# Substitutions in a minibinder against TniQ

The target was the TniQ protein of Magnetospirillum sp. XM-1.

Target sequence: MDGSKLKNLPMILPGTPPPIKGESLNGYLLRLSELNGYANLPQLLKIAGYKGAPYWYKPGIGDRIASLIGMSSDEFKAMSYDRGSKASSRTKAQIFGHDVSYTMLDVTNPKICPACVVDNGYIKSEWDLTSFIACPDHRTILLSRCPHCERKLSWRRPGLLTCACQRPSGRFLNQVNRL

Starting binder: MKISEEEFDKDAKELRALLEKHRDTSFSELTDEQLFEILYKNARVAGYFGLEDYEELAEEYEKKLKKR

Backbone model:
């Protein structure tokens, strides 16, 4: 059987709990990746035929990802980052000297509050906002770099609290002192 | 250090309330003004940690919210 037969058959992952209210789309996909034993989010996305970056899903690819995870296309679109094609361009890039709208969402390098993830089990959608960097619940700055390898966090990792680095623990620790 | 612990607690509570208010609204449905308000509140909270860039950002956002 060649690979074309696999592309023509609908697939649903074995473990697809529903998204949590306020959950990041990419955070949800990473959570599903972890639950289903994939090495990282890109490995899961490859099953749906997605090989690109950024983690910003066009309708065709989005429909396939939605099918893979047992979600309707409408539900997936509602979680998506697409705010309209032209609104994300130059005007958004020029406000305040910061890229407010153009990079208003950072879908490449996630930030997390490890304490929130321990407490709640998911990555919050507001953490995908580029300038959102503080956790009001735990009085901390969001973790943006692995404490072991010092690289920016990525979606190319095994789970919500784990880094792709080859350190024995690989876990993100609570990094911030309460003030 | 720019703000007191009491000011931080107030700003953090307001940020939590703002995030809860919009919990059911996806990013695709939020207006630029709503996103701007969230970013403003977060910049204030981040300023508690002495991050000069965020202190400046909060001041810039505040001016935009009050412009006439």
């Amino acid at each position: 059987m060649d690979g074309s037969k696999l592309k023509n058959l609908p697939m649903i992952l074995p473990g697809t709990p529903p998204p949590i209210k306020g959950e990041s789309l990419n955070g949800y996909l990473l959570r599903l990746s972890e639950l289903n034993g994939y090495a990282n989010l890109p490995q899961l996305l490859k099953i749906a035929g997605y090989k690109g970056a950024p983690y910003w899903y066009k309708p065709g690819i989005g429909d396939r990802i939605a099918s893979l995870i047992g979600m309707s296309s409408d539900e997936f679109k509602a979680m998506s980052y697409d705010r309209g094609s032209k609104a994300s361009s130059r005007t958004k890039a020029q406000i305040f000297g910061h890229d407010v709208s153009y990079t208003m969402l950072d879908v490449t390098n996630p930030k997390i509050c490890p304490a929130c993830v321990v407490d709640n089990g998911y990555i919050k959608s507001e953490w995908d906002l580029t300038s959102f960097i503080a956790c009001p619940d735990h009085r901390t700055i969001l973790l943006s770099r692995c404490p072991h390898c010092e690289r920016k966090l990525s979606w190319r990792r095994p789970g919500l609290l784990t880094c792709a680095c080859q350190r024995p623990s690989g876990r993100f620790l609570n990094q911030v002192n309460r003030l | 250090m720019k703000i007191s612990e009491e000011e931080f607690d107030k700003d953090a509570k307001e940020l939590r309330a703002l995030l809860e208010k919009h919990r059911d609204t996806s990013f695709s449905e939020l207006t630029d003004e709503q996103l701007f308000e969230i970013l403003y509140k977060n910049a204030r909270v981040a300023g508690y940690f002495g991050l000069e860039d965020y202190e400046e950002l909060a001041e810039e956002y505040e001016k935009k919210l009050k412009k006439r």

Nothing was measured in a lab; every structure and outcome here was computed.

## L15F

We began in the binder's first helix with L15F, where leucine rested against the target's Phe132 and Pro136. Predicted affinity fell below that of the starting design, which remained our incumbent. The variant could not be placed reliably on the target, so we can only suspect that the ring was too bulky.

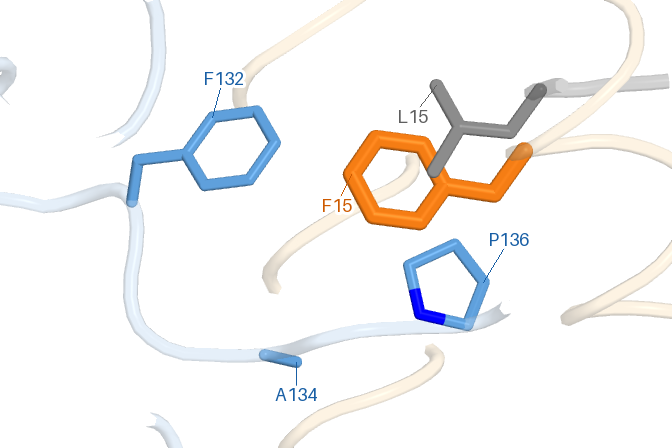
L15F beside target Phe132, Ala134 and Pro136, with the old side chain gray, the new one orange and target residues blue. Each close-up shows one of several predicted models, with close polar atoms joined by dashes; the description keeps to bonds found in a majority of the models.

## D53R

Next, D53R reversed a charge in the binder's third helix, where aspartate had no lasting target contact. The variant was expected to bind on par with the incumbent, and we left it behind. Arginine found no steady partner either, which probably explains the indifference, although binder Arg68 now met target Phe96.

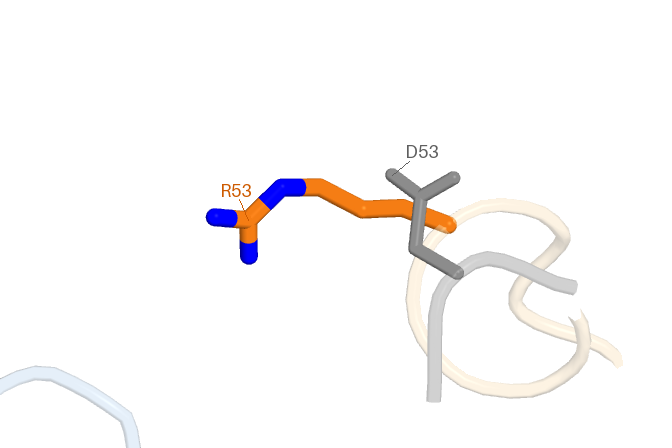
D53R, with no target residue near enough to draw.

## F49Y

F49Y added a hydroxyl to a second-helix ring that lay against the target's Arg139, Thr140, Ile141 and Leu179. Per the model, it lowered affinity, so phenylalanine stayed. Tyrosine hydrogen-bonded to the backbone of Arg139 and Thr140 but stopped packing against Arg139. Perhaps those bonds did not repay the cost of stripping water from the hydroxyl.

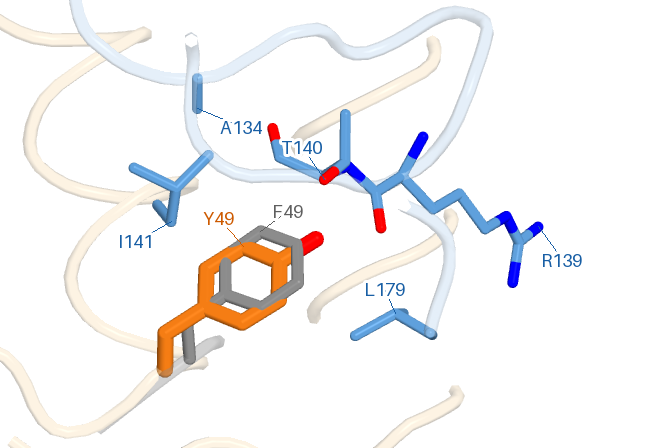
F49Y with target Ala134, Arg139, Thr140, Ile141 and Leu179.

## V45L

A turn earlier in that helix, V45L lengthened a side chain that touched target Ala134. This substitution tightened predicted binding by a large margin, and the variant became the incumbent. Leucine reached target Pro136 instead, while binder Glu5 and Tyr48 settled against target Arg139. The longer hydrocarbon likely filled space beside the proline ring that valine could not reach.

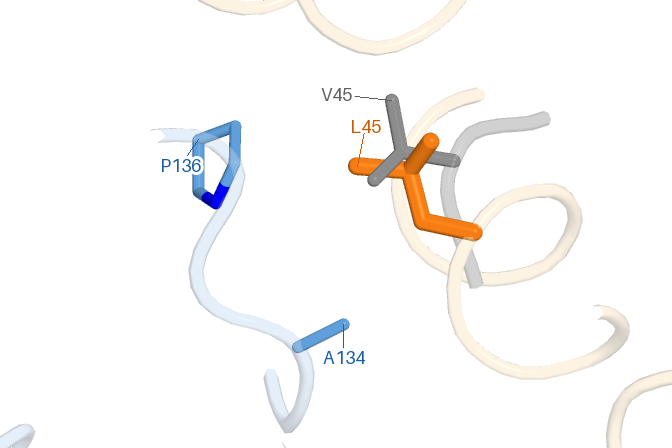
V45L with target Ala134 and Pro136.

## R16K

Then came R16K in the first helix. Arginine leaned on target Pro136, hydrogen-bonded to its backbone and formed a salt bridge with target Asp137. The modelled complex held about as tightly as the incumbent's, and arginine stayed. Lysine kept the packing and salt bridge without the hydrogen bond, suggesting that bond was dispensable. Binder Lys64 also lost its backbone bond to target Phe96.

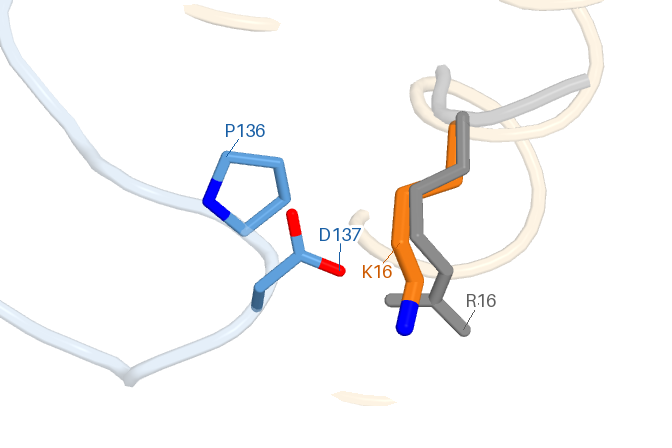
R16K with target Pro136 and Asp137.

## F27I

In the loop after the binder's first helix, F27I replaced a ring nestled among the target's Tyr81, Leu105, Ser125 and Leu129. Our calculations indicated that it favored complex formation, and we carried it forward alongside Leu45. Isoleucine kept those neighbors and added target Glu126, although binder Leu30 and Asp32 lost their polar links to target Arg83. A compact, branched side chain may have seated the loop more comfortably.

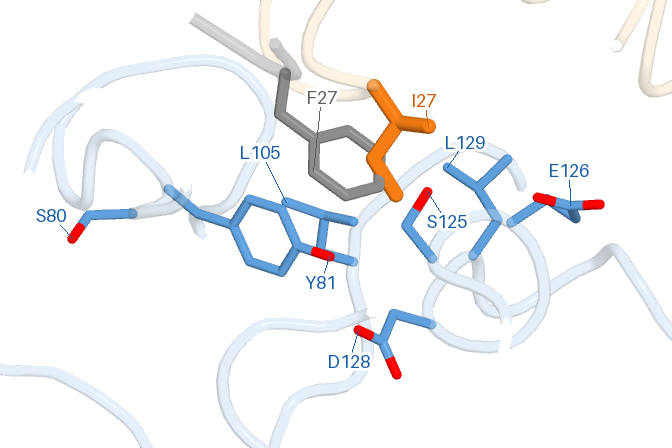
F27I with target Ser80, Tyr81, Leu105, Ser125, Glu126, Asp128 and Leu129.

## N42A

N42A trimmed a second-helix asparagine that touched target Phe132 and Ala134 and hydrogen-bonded to the backbone of Ile133 and Ala134. Computed affinity stood level with the incumbent's, and we retained asparagine. Alanine kept only the Phe132 contact. Elsewhere, binder Arg23 lost its salt bridge to target Glu126 and Ile27 lost some packing, while binder Phe8 and Ser26 gained contacts. Either those gains compensated, or asparagine's bonds offered little over bonds to water.

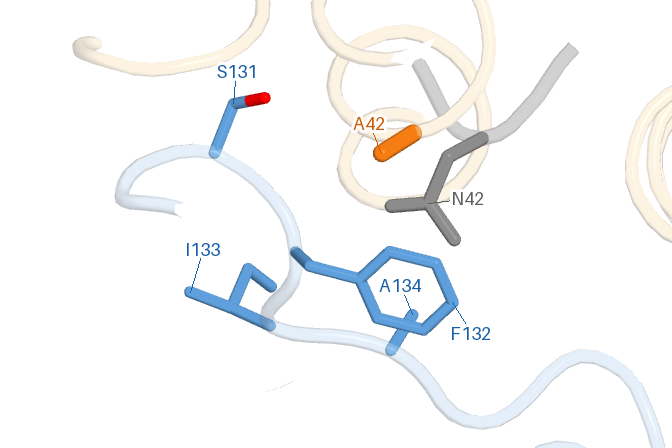
N42A with target Ser131, Phe132, Ile133 and Ala134.

## R16K with Ile27 present

This step revisited R16K, with arginine still engaging target Pro136 and Asp137. Predicted binding was again comparable to the incumbent's, which we kept. Lysine once more preserved the packing and salt bridge but not the hydrogen bond, and binder Ser28 gained a backbone bond to target Asp82. Either long, positive side chain apparently served.

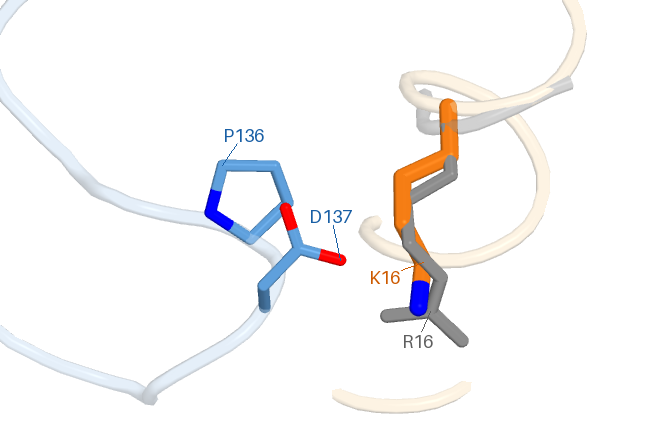
R16K with target Pro136 and Asp137.

## L45S

L45S put a small polar residue where the binder's leucine covered target Pro136. According to the model, affinity dropped, and leucine stayed. Serine merely grazed target Ala134, and binder Glu60 slipped off target His98. Taken with valine, this suggested that the position needed enough nonpolar reach to meet the proline.

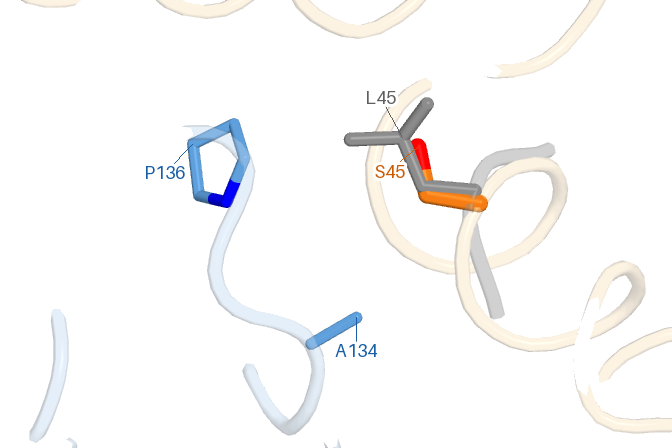
L45S with target Ala134 and Pro136.

## L19N

Back in the first helix, L19N exchanged a leucine lying against target Glu126 and Phe132 for an amide of similar size. Introduced into the incumbent, it loosened predicted binding severely and was dropped. Asparagine hardly reached either residue, and the binder shifted, losing the salt bridge from its Arg23 to target Glu126 and its packing on target Tyr81 and Phe96 through Ile27 and Lys64. Leucine had probably been a hydrophobic anchor for the whole arrangement.

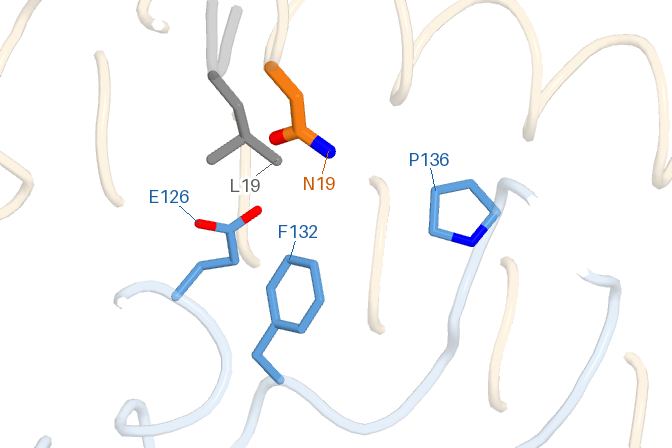
L19N with target Glu126, Phe132 and Pro136.

## E29Q

E29Q neutralized a glutamate in the binder's first loop that had no stable target partner. The computed complex was about as tight as before, so the incumbent stood. Glutamine only brushed target Arg83, and binder Glu60 left target His98. This position seemed too peripheral for its charge to matter.

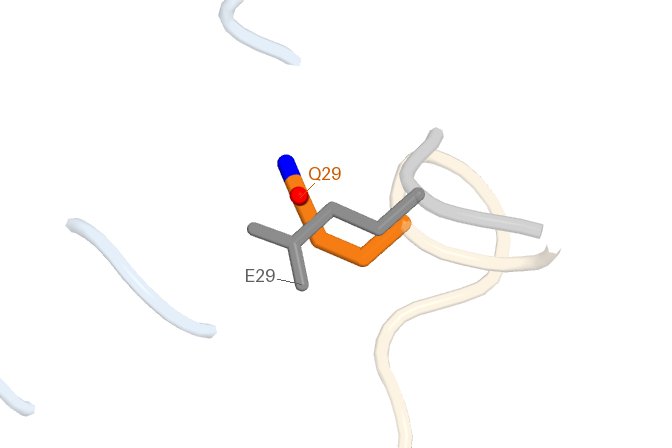
E29Q, with no target residue within drawing range.

## F8W

F8W enlarged a first-helix ring that rested on target Arg139. Our calculations found it neutral toward complex formation, and we kept phenylalanine. Tryptophan extended to target Cys135 and Pro136, and binder Phe49 gained target Leu179, while binder Glu60 lost target His98. The contacts did not explain why broader coverage brought no benefit.

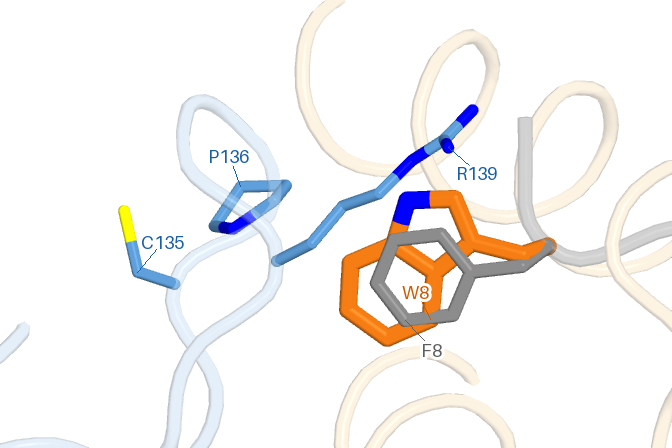
F8W with target Cys135, Pro136 and Arg139.

## K64F

In the third helix, K64F replaced a lysine lying along target Phe96 and His98. Predicted affinity matched the incumbent's, and the substitution was not adopted. Phenylalanine made no persistent target contact despite those aromatic residues, so the lysine's packing had probably contributed little.

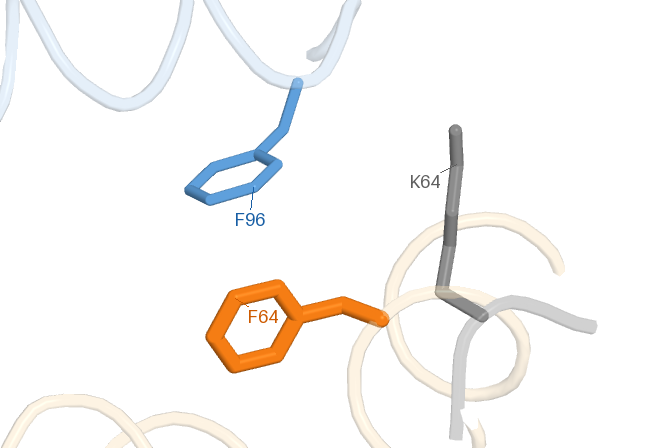
K64F with target Phe96, the old binder overlaid on the new pose.

## Y54L

Earlier in that helix, Y54L removed a ring that met target Ser131 and Ile133. The variant was expected to bind more weakly than the incumbent, so tyrosine remained. Leucine held Ile133 but lost Ser131, presumably because it was too short to span both.

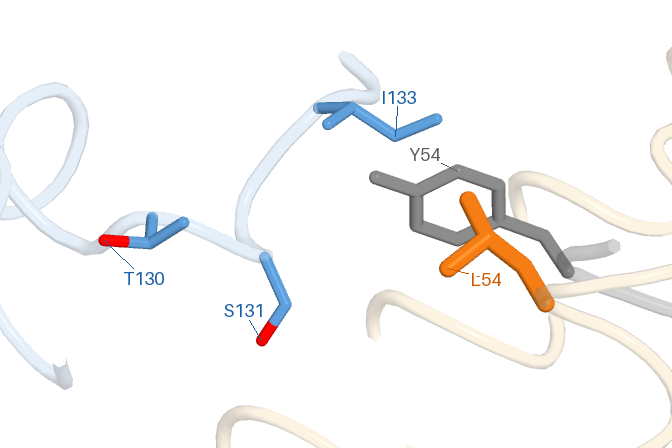
Y54L with target Thr130, Ser131 and Ile133.

## K64Q

K64Q put a neutral amide in place of the binder lysine that touched target Phe96 and His98. Per the model, affinity was essentially unaltered, and lysine stayed. Glutamine retained only Phe96. As with phenylalanine, neither the charge nor the His98 contact appeared necessary here.

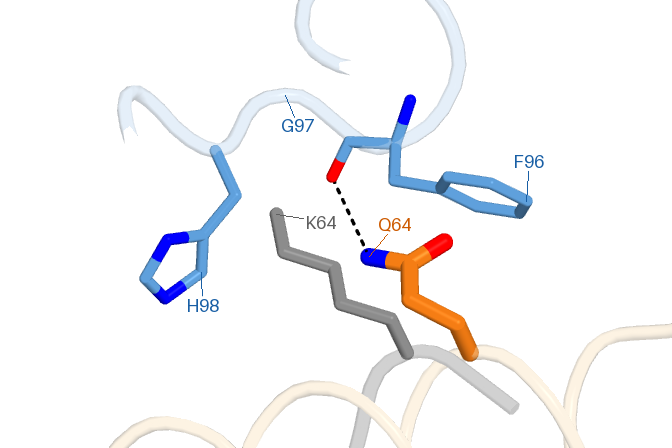
K64Q with target Phe96, Gly97 and His98.

## The resulting design

The best design overall carried V45L and F27I. It had a confidently modelled interface and was predicted to bind far better than the start.

Final binder: MKISEEEFDKDAKELRALLEKHRDTSISELTDEQLFEILYKNARLAGYFGLEDYEELAEEYEKKLKKR

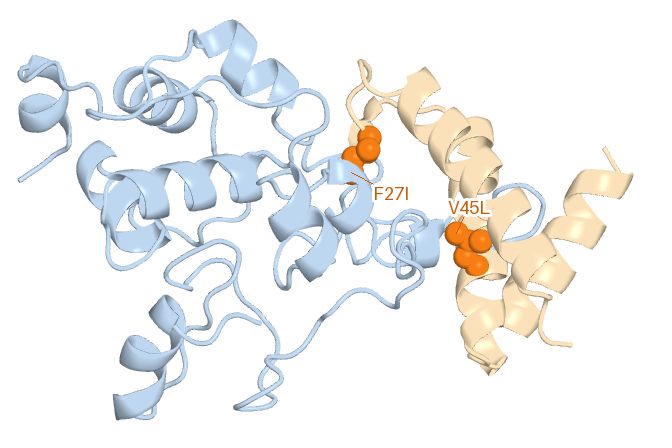
The final complex, with the target pale blue, the binder pale orange and the substituted side chains as orange spheres.

## What TniQ wants from a binder

The predictions favored well-fitted nonpolar side chains around the target's Phe132 and Pro136, supplied by leucines at binder positions 15, 19 and 45. They also favored isoleucine at binder position 27, against target Tyr81, Leu105 and Leu129; phenylalanine at 49, against target Arg139 through Ile141; and tyrosine at 54, spanning target Ser131 and Ile133.

Either arginine or lysine at binder position 16 paired with target Asp137. Binder Glu5 and Asp9 formed salt bridges with target Arg139, though neither was varied. Positions 8, 29, 42, 53 and 64 tolerated the substitutions tried without a predicted gain.

The calculations argued against small or polar replacements for the leucines at 19 and 45, a ring at 15, a hydroxyl on the ring at 49, and shortening tyrosine to leucine at 54. On this surface, they favored hydrophobic fit over extra bulk or extra hydrogen bonds.